Biochemist: The target is an LpdD-like chaperone-like domain-containing protein from Brevibacillus: MKKRPFNIEVRRQMMGDDIVYLIGGGVVHIGAVATAYWQDEQVKVELITLPGHKEDQLALECASLACEHQKCTVTAIVGIHIDQASKEEIMLAVKTAREAMHEELFGETK

The starting nanobody, numbered sequentially along its chain, is: QVQLQESGGGLVQAGGSLRLSCAASGSISNFPLMGWYRQAPGKQREFVAISVGRSEIYAGSVKGRFTISRDNAKNTVYLQMNSLEPEDTAVYYCNVVDSVDSYWGQGTQVTVSA

Modelled complex:
């Protein structure tokens, strides 16, 4: 397992031919959920952001990029919470999560 | 490094239209994801629209009224906003995402008066 700031982790789970991504860090929870699907040669997405949570950007990015690449239904579930995080810590956590997503979506560790 | 320049904001009466533009410059081009977010006074930033590949994705509150488009040759994303309502008043932020980084503009104010 790779050691990442704030214990950021991306897990990929297959559901038949479709994919679920679980993106967690710090005190893991569910902050946002995005489901993207391939229809008529386009990505369609539904996004749920829970009140008081800001993980919507990562969920949207993960589901939409994965769906564009894989042409299947993708659900991304994101929950990253760092107690009393500074702006710098939040930015680092988001960047770390995005890097981990990229590695998981495209299959190579860099 | 990527820099984003937003333009097109302003004051408009309800029912009016505005077109926002955001040009990305720097050493990186052909972003897989470009889009718009907005933040109204006293509220959290919210998703408005994104362009990914050939797809356009909209928040429910703006679907049918706003249209996102992009010009990949110019690394520019547009937001056409029609049938504007006072509830659309916010600072609108351009966002582009490459493989590991997300870049944000400084924002452009849109104010819709009754």
């Amino acid at each position: 397992m790779k050691k990442r700031p704030f214990n950021i982790e991306v897990r990929r789970q297959m559901m038949g031919d479709d994919i679920v991504y679980l993106i967690g860090g710090g005190v893991v929870h569910i902050g946002a959920v995005a489901t993207a699907y391939w229809q008529d040669e386009q990505v369609k997405v539904e996004l749920i952001t829970l009140p008081g949570h800001k993980e919507d950007q990562l969920a949207l990015e993960c589901a939409s990029l994965a769906c564009e690449h894989q042409k299947c239904t993708v659900t991304a579930i994101v929950g990253i919470h760092i107690d009393q995080a500074s702006k710098e810590e939040i930015m680092l956590a988001v960047k770390t999560a995005r890097e981990a997503m990229h590695e998981e979506l495209f299959g190579e560790t860099k | 490094q990527v820099q984003l320049q937003e333009s097109g904001g302003g004051l408009v009466q309800a029912g009016g239209s505005l077109r926002l533009s955001c040009a990305a410059s720097g050493s990186i081009s052909n972003f897989p994801l470009m889009g718009w977010y907005r933040q109204a006074p006293g509220k959290q930033r919210e998703f408005v629209a994104i362009s990914v590949g050939r797809s356009e994705i909209y928040a429910g509150s703006v679907k049918g009224r706003f249209t996102i488009s992009r010009d990949n040759a110019k690394n520019t994303v547009y937001l056409q906003m029609n049938s504007l309502e006072p509830e659309d008043t916010a600072v609108y932020y351009c966002n582009v995402v490459d493989s590991v980084d997300s870049y944000w503009g400084q924002g452009t104010q849109v104010t819709v008066s009754a």

Structural biologist: All the structures and outcomes here are computed predictions, with no binding measurements behind them.

Biochemist: Binder S99 rests against target H102, and binder S102 hydrogen-bonds to target Q57. With S99K+S102Y as the only difference, does binding stay the same?

Structural biologist: No, predicted binding decreases. K99 makes a backbone hydrogen bond with target H102, and Y102 meets target Q57, R98 and E61. Binder V97 loses target E61, perhaps displaced by the tyrosine.

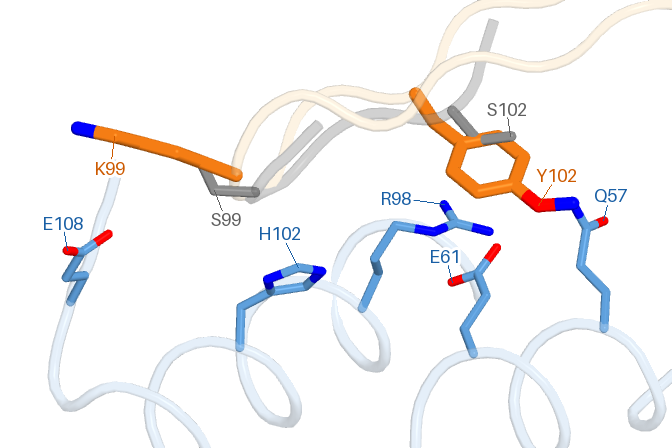
S99K+S102Y near target Q57, E61, R98 and H102, with old side chains gray, new ones orange and target residues blue. Throughout, dashed lines are the polar contacts of just the one model drawn; only those that persist from model to model count as bonds in the text.

Biochemist: Binder I50 contacts target L60, and binder I57 contacts target V43 and V45. Is I50W+I57F a downgrade?

Structural biologist: Yes, a large predicted downgrade. The variant cannot be placed reliably, so crowding by the two rings is only a guess.

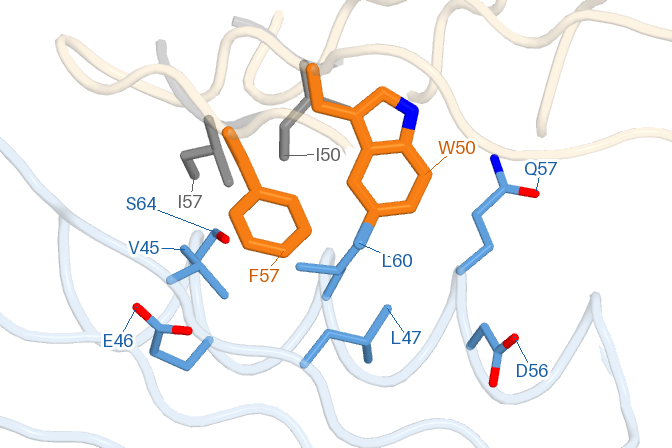
I50W+I57F with target V45, L47 and L60.

Biochemist: Does S102D, replacing the serine bonded to target Q57, compromise recognition?

Structural biologist: No, predicted recognition is unaffected. Aspartate keeps that bond and adds a salt bridge to target R98, but lost CDR2 contacts with target Q42 and E68 may offset it. The starting sequence stays.

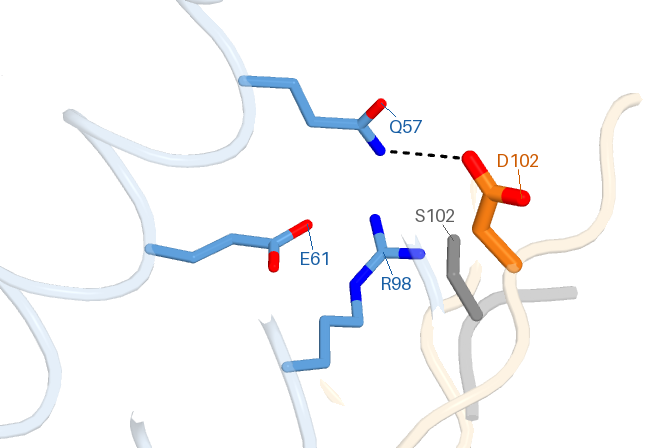
S102D with target Q57, E61 and R98.

Biochemist: How does S99R, at the serine touching target H102, affect recognition?

Structural biologist: Predicted recognition improves, and this becomes the parent sequence. Arginine makes a backbone hydrogen bond with target H102 and a salt bridge to target E108. The charge pairing probably outweighs contacts lost elsewhere with target S64 and Q57.

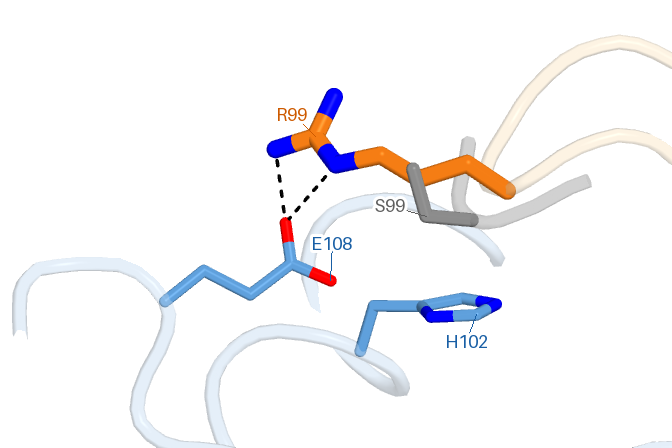
S99R with target H102 and E108.

Biochemist: Binder V100 lies against target R98 and E99, while binder S102 now only grazes target Q57 and R98. Does V100A+S102A leave binding unchanged?

Structural biologist: No, modelled binding increases, and both replacements carry forward. A100 keeps valine's partners, and A102 brushes target R98. The contacts don't explain the gain.

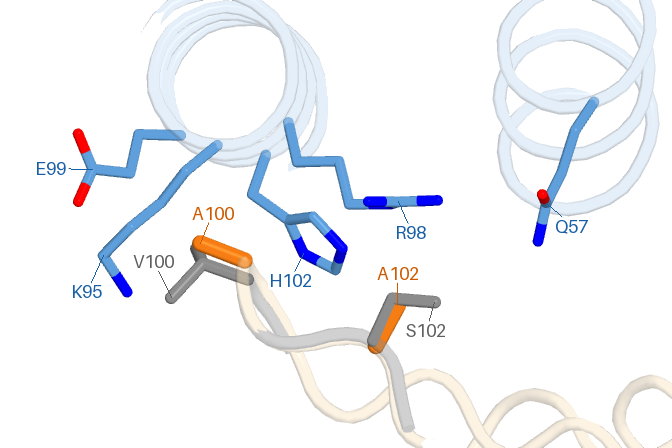
V100A+S102A with target Q57, R98 and E99.

Biochemist: In CDR1, L33 contacts target E61 and L65; in CDR2, E56 hydrogen-bonds to target Q42. Should I consider L33I+E56L a downgrade?

Structural biologist: No, a predicted upgrade, and the new parent sequence. I33 keeps the same partners, L56 skims target Q42 and V43, and binder R54 gains backbone hydrogen bonds with target Q42 and E68. CDR2 may settle better, though neither replacement can be credited alone.

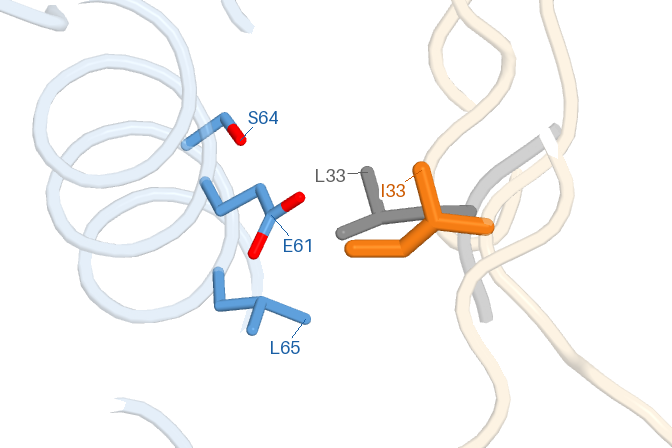
L33I with target E61, S64 and L65.

Biochemist: Binder I33 sits against target E61 and L65, and binder A100 against target R98 and E99. Does I33L+A100T compromise recognition?

Structural biologist: Yes, predicted recognition is compromised. L33 keeps those neighbours, and T100 adds a hydrogen bond to target K95 and contact with target H102. However, binder R54 loses both backbone bonds, which may matter more.

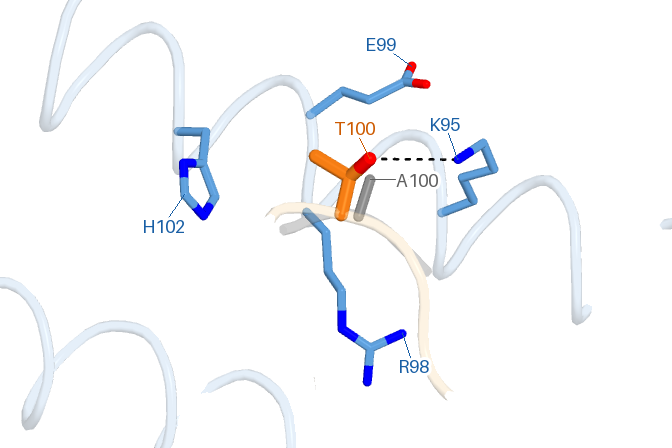
A100T with target K95, R98, E99 and H102.

Biochemist: Binder I57 covers target V43 and V45, while binder V97 meets target E61 and R98. What does I57L+V97I do to recognition?

Structural biologist: Predicted recognition suffers badly. Both positions keep their partners, I97 also reaches target Q57, and binder R54 loses its bond to target Q42. Such modest changes hardly explain so large a drop.

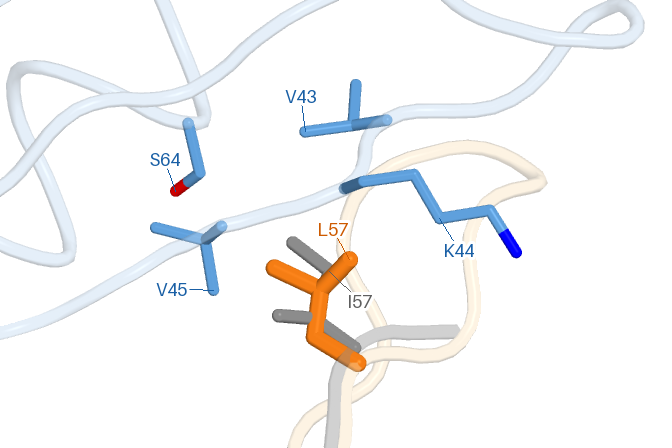
I57L with target V43 and V45.

Biochemist: I33Y+A100D alters the contacts with target E61 and L65, and with target R98 and E99. Does binding remain the same?

Structural biologist: No, computed binding falls sharply. Y33 retains only target E61, and binder R54 loses both backbone bonds. D100 puts a negative charge beside target E99, so repulsion may contribute.

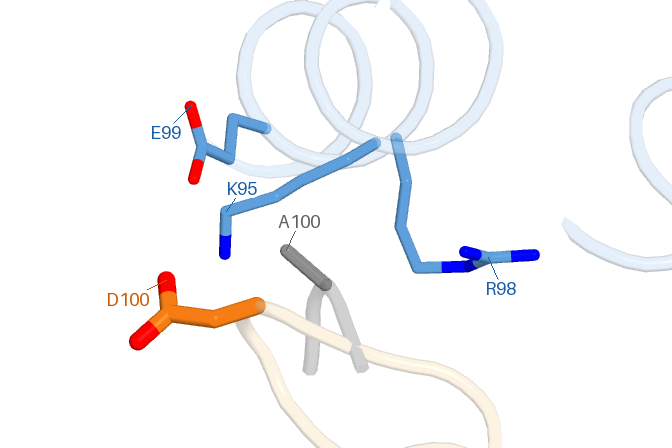
A100D with target K95, R98 and E99.

Biochemist: Binder L56 lightly touches target Q42 and V43, and binder V97 leans on target E61 and R98. Is L56H+V97Y a step down?

Structural biologist: Yes, a steep one in the prediction. H56 grazes target Q42 and Y97 keeps valine's partners, but binder F47 loses target L47 and binder R54 loses target Q42. The bulky ring may shift the whole nanobody.

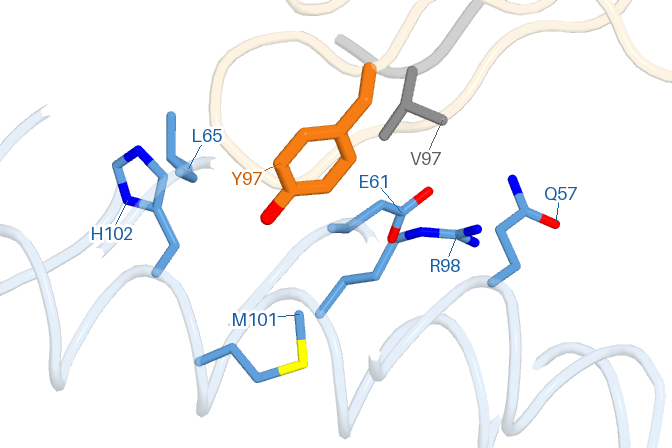
V97Y with target E61, R98 and H102.

Biochemist: Binder G53 scarcely reaches target E68, and binder I57 rests on target V43 and V45. Does G53N+I57L harm recognition?

Structural biologist: No, predicted recognition is about the same, and the parent sequence stays. N53 hydrogen-bonds to target E68, and L57 keeps both valines. That suggests V97I was the costly half of I57L+V97I, unless asparagine is compensating here.

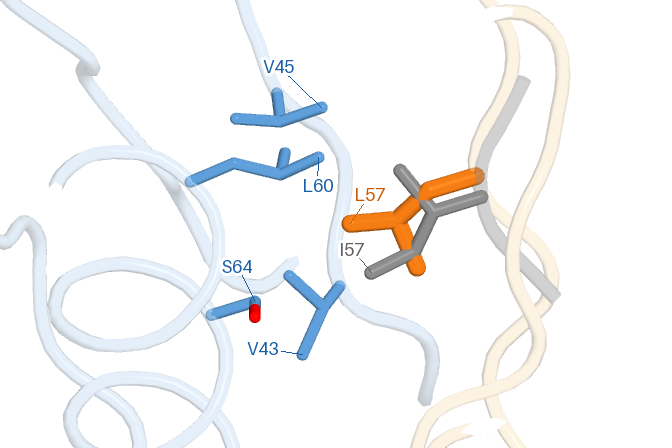
I57L with target V43, V45 and L60.

Biochemist: Binder V52 contacts target S64 and L65. What is the effect of V52S+I57F, which also changes the residue on target V43 and V45?

Structural biologist: Modelled recognition suffers greatly. S52 makes only glancing contacts, and F57 trades target V43 for L60. Binder Q44, F47 and R54 each lose a contact too, suggesting that altered hydrophobic packing unsettles the wider interface.

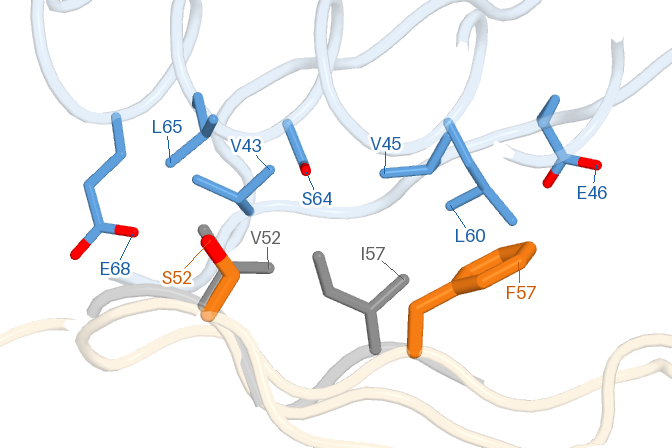
V52S+I57F with target V43, V45, L60, S64 and L65.

Biochemist: Binder V97 touches target E61 and R98, and binder A102 just brushes that arginine. Does binding hold steady with V97R+A102L?

Structural biologist: No, it is expected to drop steeply. No dependable arrangement emerges, so I can only speculate that the larger side chains lack room.

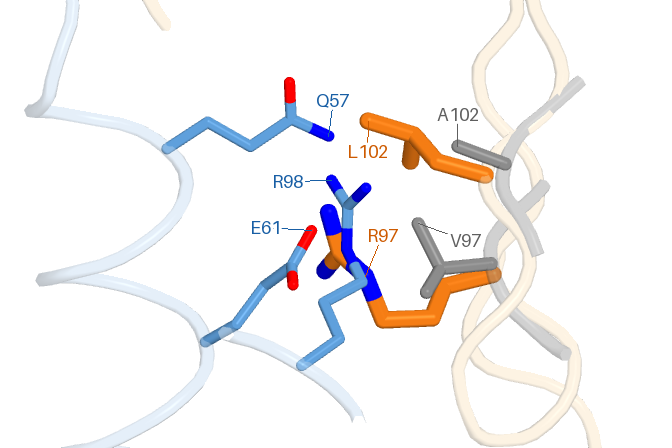
V97R+A102L laid onto the parent sequence's pose, with target Q57, E61 and R98.

Biochemist: Is A102S alone, at that light contact with target R98, a downgrade?

Structural biologist: No, essentially a lateral move in the prediction, so alanine stays. Serine only skims target Q57 and R98. This hints that V100A supplied the earlier gain from V100A+S102A.

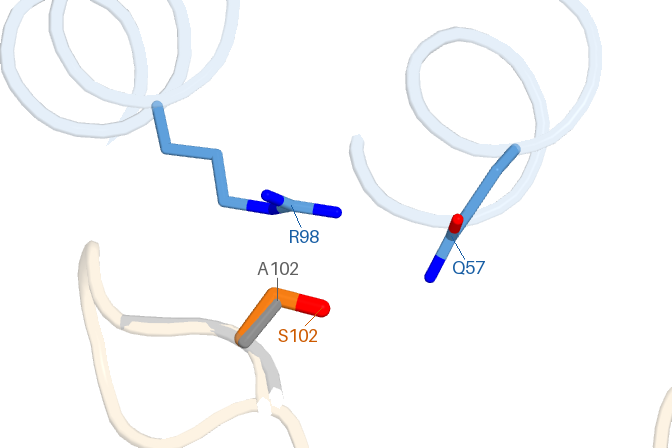
A102S with target Q57 and R98.

Biochemist: Binder I50 contacts target L60. Binder S55 nestles against target Q42 and V43, hydrogen-bonding to the V43 backbone and target E68. Does I50V+S55R compromise recognition?

Structural biologist: Yes, predicted recognition is severely compromised, and the placement is too uncertain to read contacts. Arginine may not fit the serine's niche, and valine may fall short of target L60.

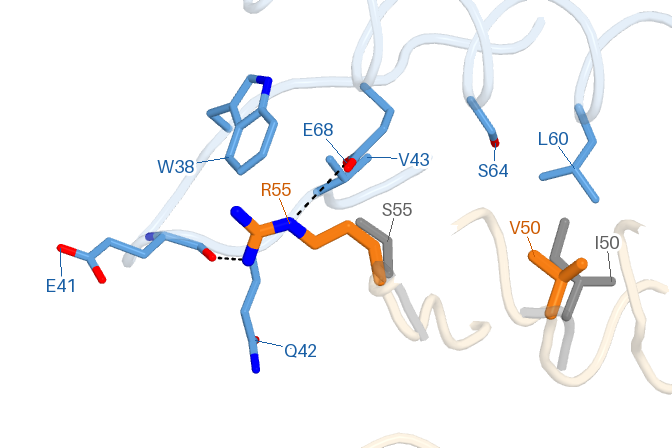
I50V+S55R with target Q42, V43, L60 and E68.

Biochemist: Can you explain the effect of V97D, where valine meets target E61 and R98?

Structural biologist: Predicted recognition suffers heavily. Aspartate gains a salt bridge to target R98 and a hydrogen bond to target H102, but lies near negative target E61. Repulsion and the cost of burying a charge probably outweigh those bonds.

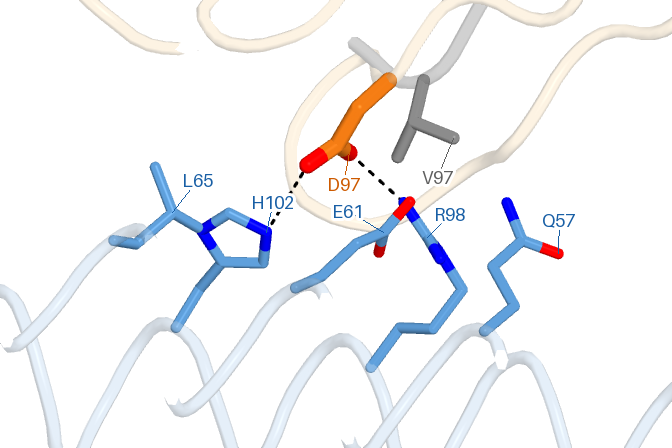
V97D with target E61, R98 and H102.

Biochemist: S55A+V97F replaces the serine bonded to target V43 and E68, and the valine against target E61 and R98. Is binding unchanged?

Structural biologist: No, predicted binding decreases greatly, with no trustworthy pose. The missing hydroxyl, the added bulk or both could be responsible.

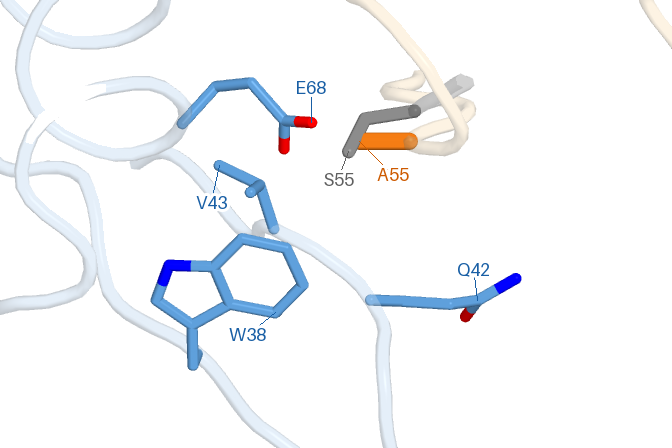
S55A with target Q42, V43 and E68.

Biochemist: Which sequence comes out best overall?

Structural biologist: The one carrying L33I+E56L+S99R+V100A+S102A, predicted to be far better than the start: QVQLQESGGGLVQAGGSLRLSCAASGSISNFPIMGWYRQAPGKQREFVAISVGRSLIYAGSVKGRFTISRDNAKNTVYLQMNSLEPEDTAVYYCNVVDRADAYWGQGTQVTVSA

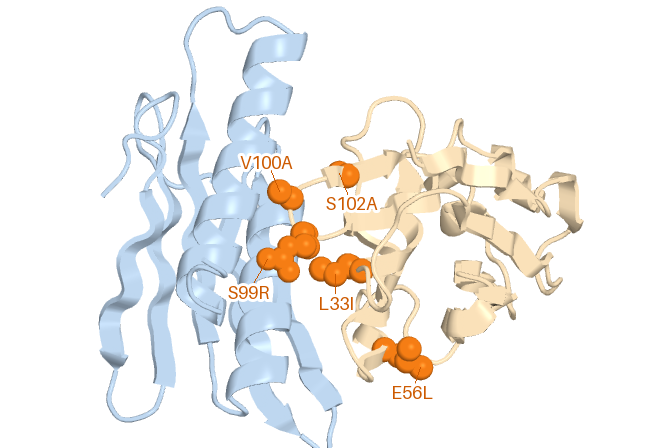
The final complex, with the target pale blue, the binder pale orange and side chains that differ from the start as orange spheres.

Biochemist: What does this target want from a binder?

Structural biologist: The predictions favor moderately sized hydrophobic side chains: binder I33 on target E61 and L65, binder I50 on target L60, binder V52 on target S64 and L65, and binder I57 on the target's strand residues V43 and V45. Binder F47 adds packing, while binder Y37, N95 and W104 surround target Q57.

Among polar contacts, they favor a small hydrogen-bonding serine at binder 55 and the backbone bonds of binder R54. Binder D101 pairs with target K95. Arginine helps at binder 99, although its salt bridge is not evident in the final complex.

In CDR3, they favor valine at 97 and alanine at 100, while 102 tolerates alanine, serine or aspartate. They disfavor acidic residues facing target E61 or E99. Every variant changing binder 50, 55 or 97 fares far worse, though only V97D isolates a position. Overall, preserving a close fit appears more valuable than adding bulk or extra bonds.